Nanobody swaps against nuclear transport factor 2

The nanobody covers a patch of Agaricus bisporus nuclear transport factor 2 where helices near the N-terminus meet several strands. Leucines and phenylalanines form a greasy centre, bordered by polar side chains and loops. Every structure and binding effect described here is inferred by computation, and none is measured.

Target sequence: MDLAAQFTQFYYPTFAANRAGLAALYRDDSKLTWEGGQVVGQAAIVEKLTTLPFQKVEHKVLTTDMQPMENNNLIIVVTGLLVVDDSQNPLQFSQAFVLKQVEQSFYVQNDVFRLNYGS

Starting nanobody: QVQLQQSGGGLVQAGGSLRLSCAASGRNFVIIRSGWFRQAPGKEREFVGGIEWWTNATTYADSVRGRFTISRDDAKATVYLQMNSLKPEDTAVYYCATTIYDGDNPDGDVTLIWGQGTQVTVSS

A model of the two together, with the target as the first chain:
Amino acid sequence: MDLAAQFTQFYYPTFAANRAGLAALYRDDSKLTWEGGQVVGQAAIVEKLTTLPFQKVEHKVLTTDMQPMENNNLIIVVTGLLVVDDSQNPLQFSQAFVLKQVEQSFYVQNDVFRLNYGS
Amino acid sequence: QVQLQQSGGGLVQAGGSLRLSCAASGRNFVIIRSGWFRQAPGKEREFVGGIEWWTNATTYADSVRGRFTISRDDAKATVYLQMNSLKPEDTAVYYCATTIYDGDNPDGDVTLIWGQGTQVTVSS
């Protein structure tokens, strides 16, 4: 029972069911890079995630790695499969999160998402 | 070591209100989620409600939805259970449970810890 599993088991089902529910994870200093495009701040990140071009999405997490950083921050790296609109051809993805501690809570300070288009 | 200290219980008449507190103390910890449970005499412990600390998202058992509210104070590392419109069937010992990440433990493990319990008695 580790923190990375706790985070991903919350994050990805919320992404699938109600992406706007992720808003509280991000703050004004949060940065998202989605397929090379950078978006800064809570409002812009939520807008980006809620306007992605798919109706249904499921993340199937295959690997999760976590390392502590300075100031009790954490990096979490996820690899897995993204199933879009019930496609029979899942896409491979990688995603990195940096969780920053503020008082007794974490928020996502950095979020980097990439689809892996094969070798 | 992180410990939980509960307070705020007691005796109240039906229709009344109580606020329970559950304060975490210790060194270098992060709270991931908290939950409230209750156990009436002769019954099994049941879930009352919970809160995700990342987002403030709350969840409630059907029997208390609309009457009970969970909130938190980050600076005090405290979770609260506001109980309104209390009924005699709400009589129980109430327990808080909190999932903690120990910032001094590089293994990344989280730990579930329990408070000592607080008696709530609702008289008719």

Numbering runs sequentially along each chain and follows no antibody scheme. Swaps are always in the binder. Each design is made from, and compared with, the working design, which is the best so far and initially the starting nanobody.

1. Q: Is the V110F design likely to gain or lose affinity for the target? A: It is likely to lose a great deal. V110, in CDR3, rests against target L3 and Q6. With phenylalanine there, no reliable binding pose emerges, so the new contacts are unknown. The ring may be too bulky for a spot that suits valine. The swap is dropped.

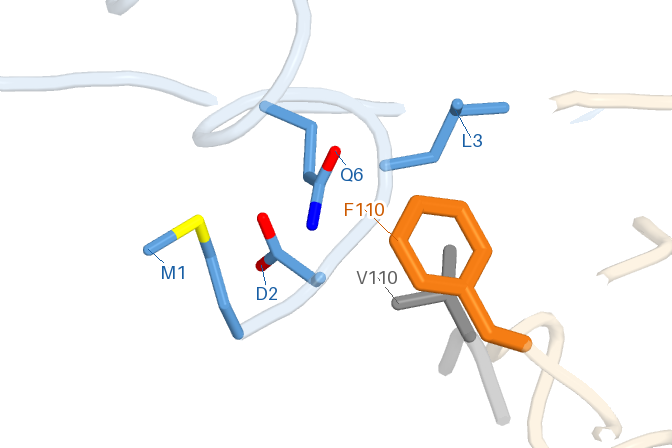
V110F beside target M1, D2, L3 and Q6, with the old side chain gray, the new one orange and target residues blue. Dashes in these pictures mark polar contacts in a single prediction; the text goes by what most predictions agree on, which may be fewer bonds.

2. Q: What does V30M do to predicted affinity? A: Nothing meaningful; it holds steady. In CDR1, valine touches target Q101, S105 and F106, while the longer methionine reaches target L74, Q101, Q104 and F106. Binder W53 gains a backbone hydrogen bond and binder A75 loses one, so the changes may cancel. Valine stays.

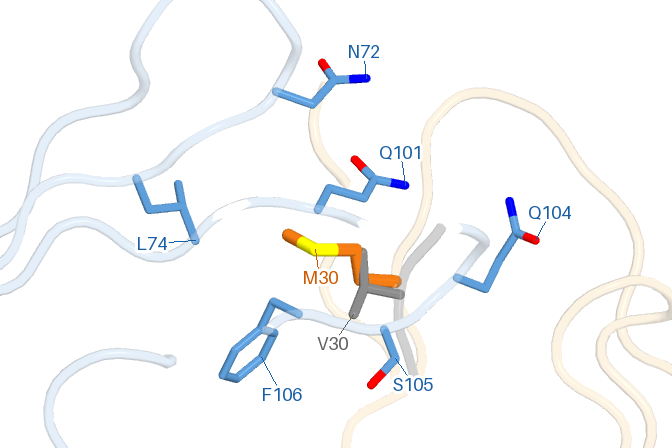
V30M with target L74, Q101, Q104, S105 and F106.

3. Q: Does I31A+T55K+Y101F+D109Y raise predicted binding? A: It doesn't; it lowers it sharply. Beforehand, I31 in CDR1 pairs backbones with target Q104, and T55 in CDR2 sits against target F10, A24 and L25. In CDR3, Y101 covers target L3, L74 and F106, while D109 only grazes the target's N-terminus. The new design has no dependable pose. Lysine's charge may suit that greasy patch poorly, but no single swap can be blamed, and none is kept.

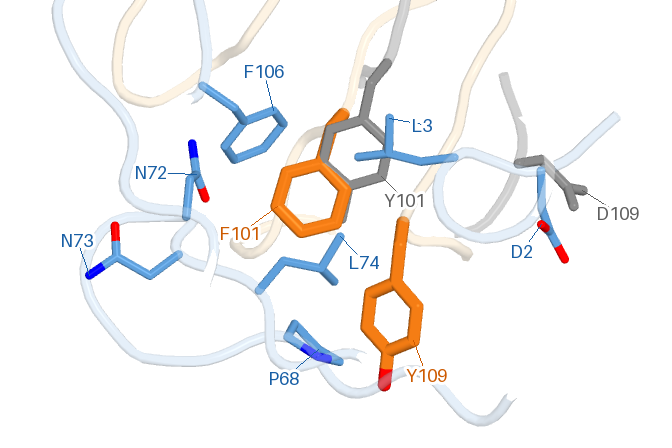
Y101F and D109Y near target D2, L3, L74 and F106.

4. Q: True or false: P106A+V110Y is expected to outperform the working design. A: False, it is expected to underperform. Binder P106, in CDR3, only brushes target P68, whereas V110 lies against target L3 and Q6. The new contacts cannot be modelled with confidence. A second aromatic at 110 fits the idea of crowding, though losing the rigid proline could also matter. Both swaps are dropped.

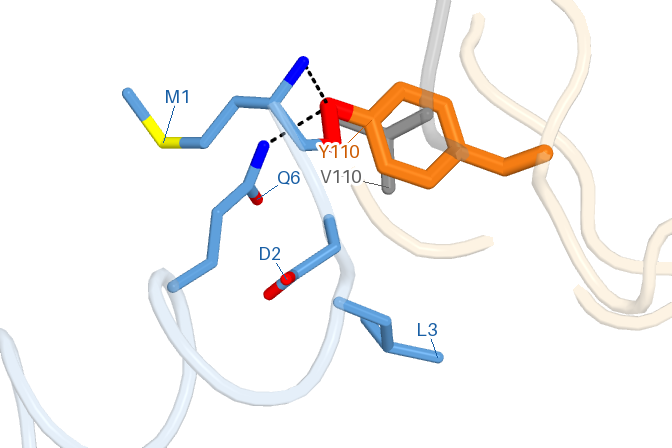
V110Y with target M1, D2, L3 and Q6.

5. Q: Give a verdict on T99D+G103H: is modelled binding tighter, looser or the same? A: Much tighter. Both swaps lie in CDR3. Glycine hardly reaches target N72, but histidine lies against target N72 and F106 and hydrogen-bonds to target Q101, offering a flat, polar ring to a mixed surface. Binder position 99 makes no lasting contact before or after. Histidine is the more visible explanation, though neither swap is tested alone. This becomes the working design.

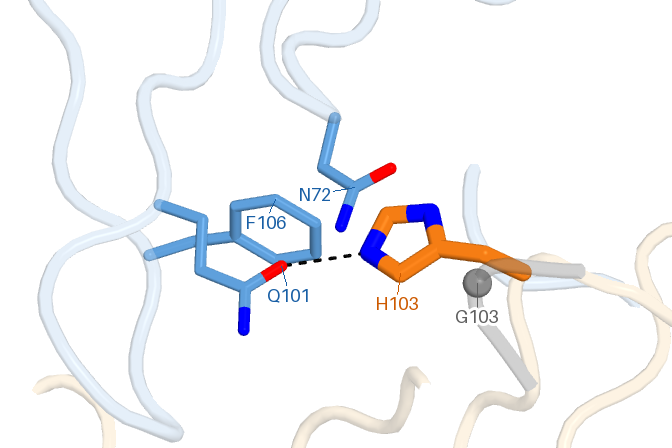
G103H with target N72, Q101 and F106.

6. Q: Is the V30A design likely to gain or lose affinity? A: It is likely to gain. Valine now touches target Q101, Q104, S105 and F106; alanine touches only F106. However, binder I32 gains contact with target F106, and framework D74 settles against target Q104, hydrogen-bonding to its backbone. The smaller side chain plausibly lets its neighbours sit closer. V30A joins the working design.

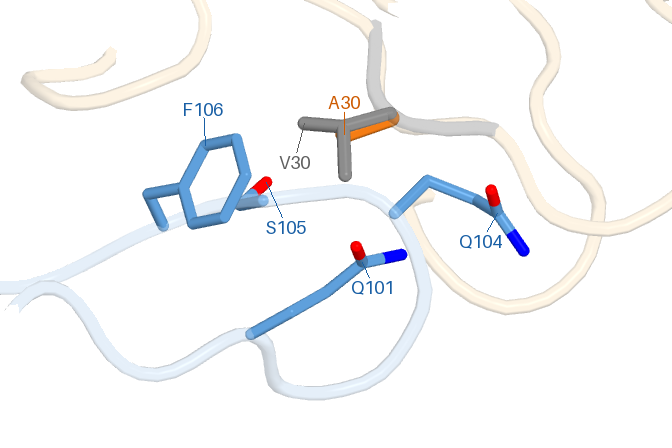
V30A with target Q101, Q104, S105 and F106.

7. Q: What does H103L do to predicted affinity? A: Nothing meaningful. Leucine lies against target N72, Q101 and F106 but cannot make histidine's hydrogen bond to Q101. CDR3 picks up contacts elsewhere while CDR1 loses some. The tie suggests that filling this space matters more than that particular bond. Histidine stays.

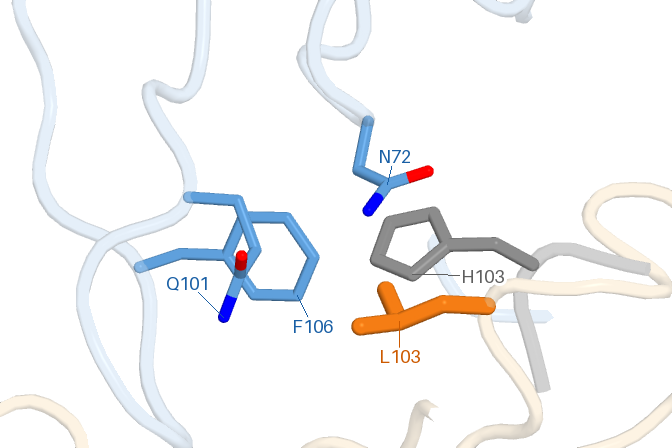
H103L with target N72, Q101 and F106.

8. Q: Does V110W raise predicted binding? A: It doesn't; it lowers it greatly. In the working design, valine touches target L3 and Q6 and pairs backbones with target M1. Tryptophan touches M1 and Q6 and hydrogen-bonds to Q6, but gives up both the L3 contact and the backbone pairing. Binder R33 also loses its bond to target Q6. The large ring probably disturbs the fit along the target's N-terminus, and valine stays.

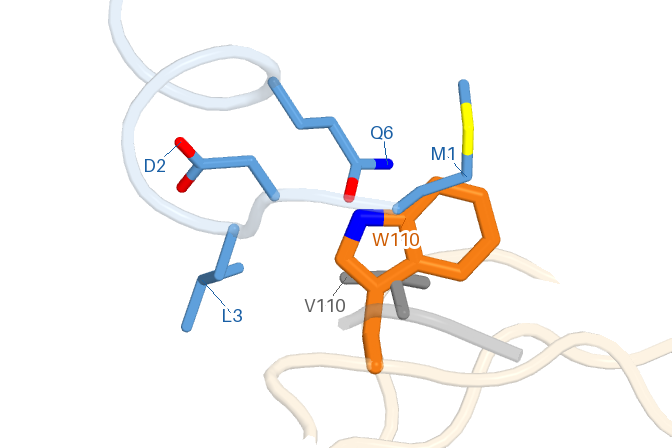
V110W with target M1, D2, L3 and Q6.

9. Q: True or false: A30K+T55L+G108K+D109E is expected to outperform the working design. A: False, it is expected to fall far short. Binder K30 hydrogen-bonds to target Q101, L55 adds target L22 to threonine's contacts, and K108 in CDR3 reaches target M66. E109, like aspartate, barely meets the target. Yet the I32 contact and D74 hydrogen bond gained with V30A vanish, and binder I31 slips off target Q104. Lysine at 30 is a suspect, though it is not isolated. All four swaps are dropped.

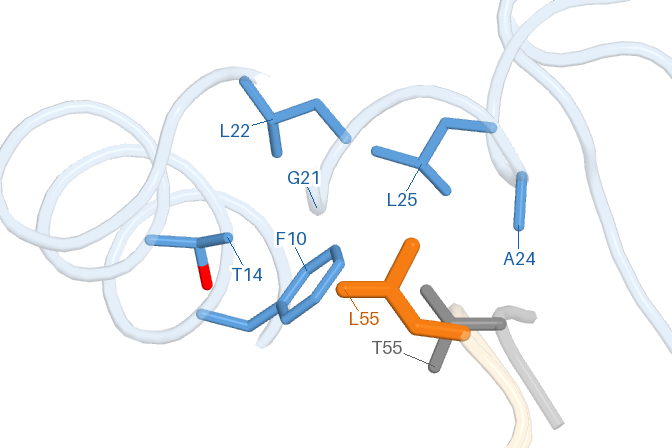
T55L with target F10, L22, A24 and L25.

10. Q: Give a verdict on A30V+I32L+H103R+D109V: is modelled binding tighter, looser or the same? A: Much looser. Binder A30, I32 and H103 all touch target F106 beforehand, while D109 is peripheral. No trustworthy pose remains to explain the loss. A30V reverses a favourable swap, and arginine may be too long for position 103, but the effects cannot be separated. None is carried forward.

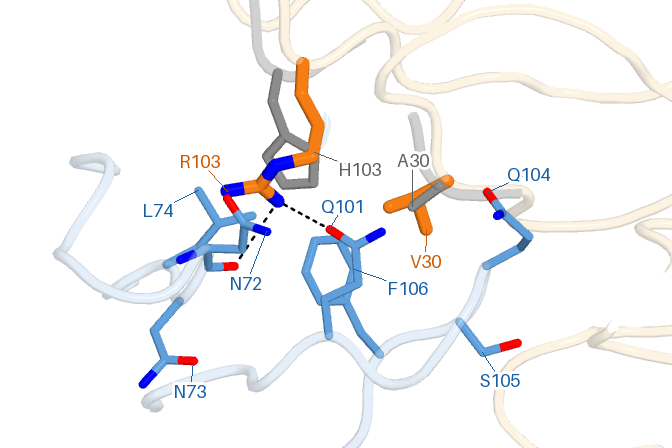
H103R and A30V near target N72, Q101, Q104 and F106.

11. Q: Is the N28L+V110Y design likely to gain or lose affinity? A: It is likely to lose. In CDR1, leucine replaces asparagine's hydrogen bond to target N72 with simple contact. Tyrosine spreads over target M1, D2, L3 and Q6, but valine's backbone pairing with M1 goes, as does binder R33's bond to target Q6. The wider contact apparently fails to repay the lost bonds. Neither swap is kept.

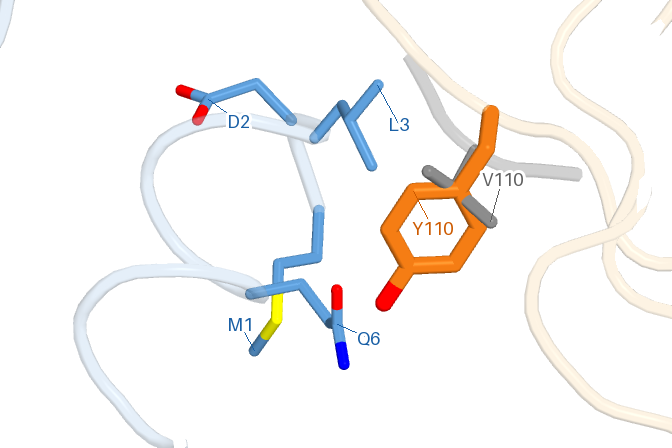
V110Y with target M1, D2, L3 and Q6.

12. Q: What does Y101V do to predicted affinity? A: It lowers it. Tyrosine spans target L3, M66, L74 and F106, whereas valine reaches only L3. Binder H103 also loses touch with target F106. This broad hydrophobic patch seems to need the reach of a large side chain, so tyrosine stays.

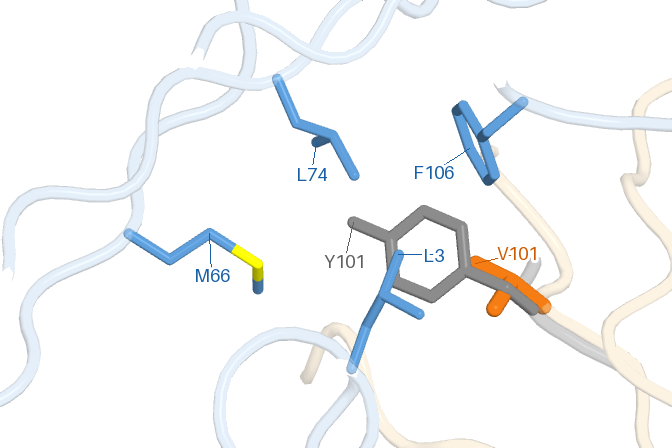
Y101V with target L3, M66, L74 and F106.

13. Q: Does I32L+S34A+E52N+T111P raise predicted binding? A: It does. In CDR1, leucine keeps isoleucine's contacts with target L3 and F106 and adds target Q6. N52, in CDR2, just brushes target F10, while binder positions 34 and 111 have no stable contact before or after. Binder W53 gains a hydrogen bond to target S105 and binder W54 reaches target L99, although several other contacts with target Q6 lapse. The loops may settle better, but the credit belongs to the group. All four swaps enter the working design.

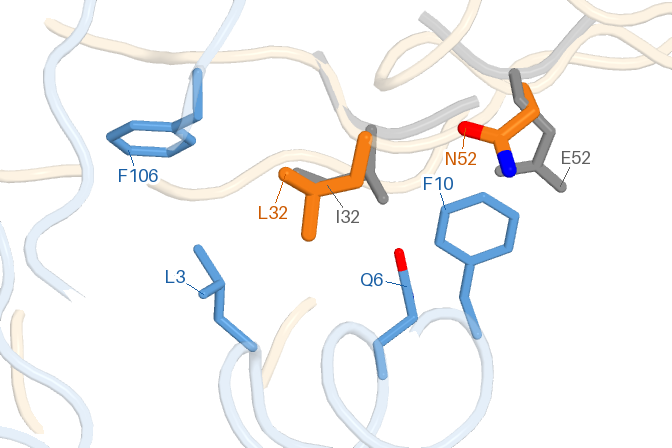
I32L and E52N with target L3, Q6, F10 and F106.

14. Q: True or false: N28I+I31L is expected to outperform the working design. A: False, it is expected to do far worse. Isoleucine at 28 cannot hydrogen-bond to target N72 and scarcely reaches it. Leucine at 31 keeps the backbone pairing with target Q104 but no longer nestles against that residue. Binder D74 loses Q104 too, and binder W54 loses target L3. Either swap could be unseating CDR1, and both are dropped.

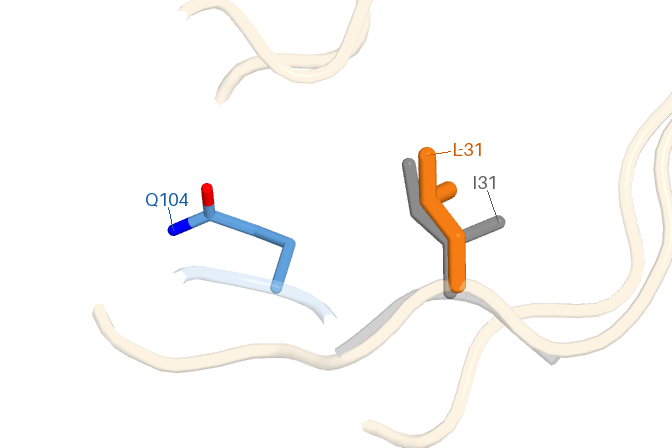
I31L beside target Q104.

15. Q: Give a verdict on H103Y: is modelled binding tighter, looser or the same? A: Much looser. Tyrosine keeps histidine's contacts and adds a hydrogen bond to the backbone of target N72, so the local picture does not explain the loss. Farther away, binder W54 loses target L3 and binder A75 loses its backbone bond to target E103. The larger ring may shift the whole nanobody. Histidine stays.

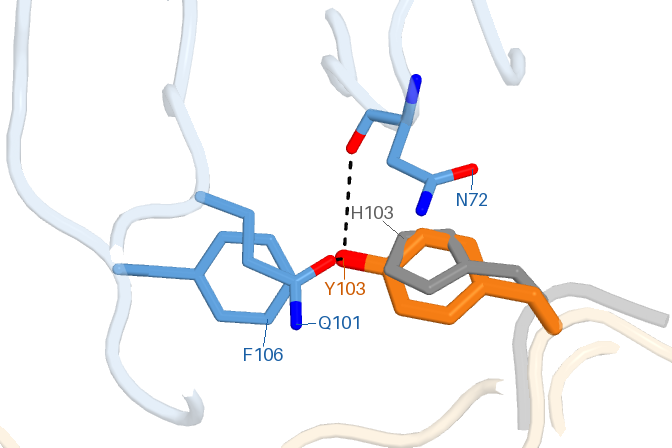
H103Y with target N72, Q101 and F106.

The best overall is design 13, which carries V30A+I32L+S34A+E52N+T99D+G103H+T111P. It has a confidently modelled interface and is predicted to bind far better than the starting nanobody.

Final nanobody: QVQLQQSGGGLVQAGGSLRLSCAASGRNFAILRAGWFRQAPGKEREFVGGINWWTNATTYADSVRGRFTISRDDAKATVYLQMNSLKPEDTAVYYCATDIYDHDNPDGDVPLIWGQGTQVTVSS

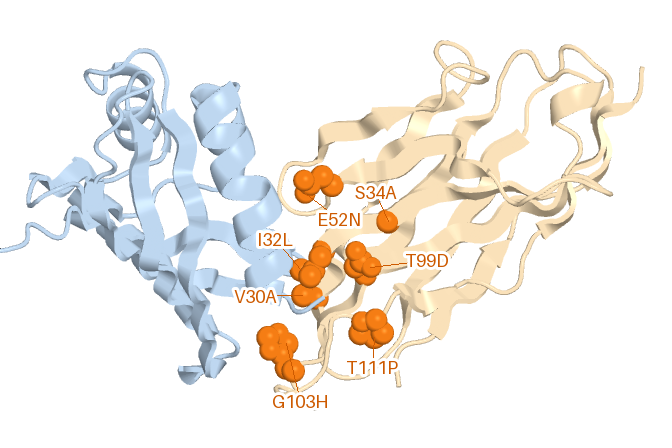
The final complex, with the target pale blue, the binder pale orange and side chains that differ from the start as orange spheres.

The predictions favour hydrophobic cover for the target's centre, especially L3 and F106. Binder L32, W54 and Y101 touch both, and position 101 does better with tyrosine than with a short valine. Binder T55 covers target F10, A24 and L25, though it is never swapped alone.

Around the rim, the predictions favour modest side chains and hydrogen bonds. Binder position 30 does best as alanine, and 103 as a medium-sized histidine or leucine. Valine at 110 touches target L3 while pairing backbones with target M1. Binder N28 bonds to target N72, I31 and framework D74 hold target Q104, and D99 bonds to target Q6 in the final model.

The predictions weigh against aromatics at binder position 110, tyrosine at 103 and, less certainly, hydrophobic replacements for N28. On this target, extra contacts from a bigger side chain often come at the cost of the fit elsewhere.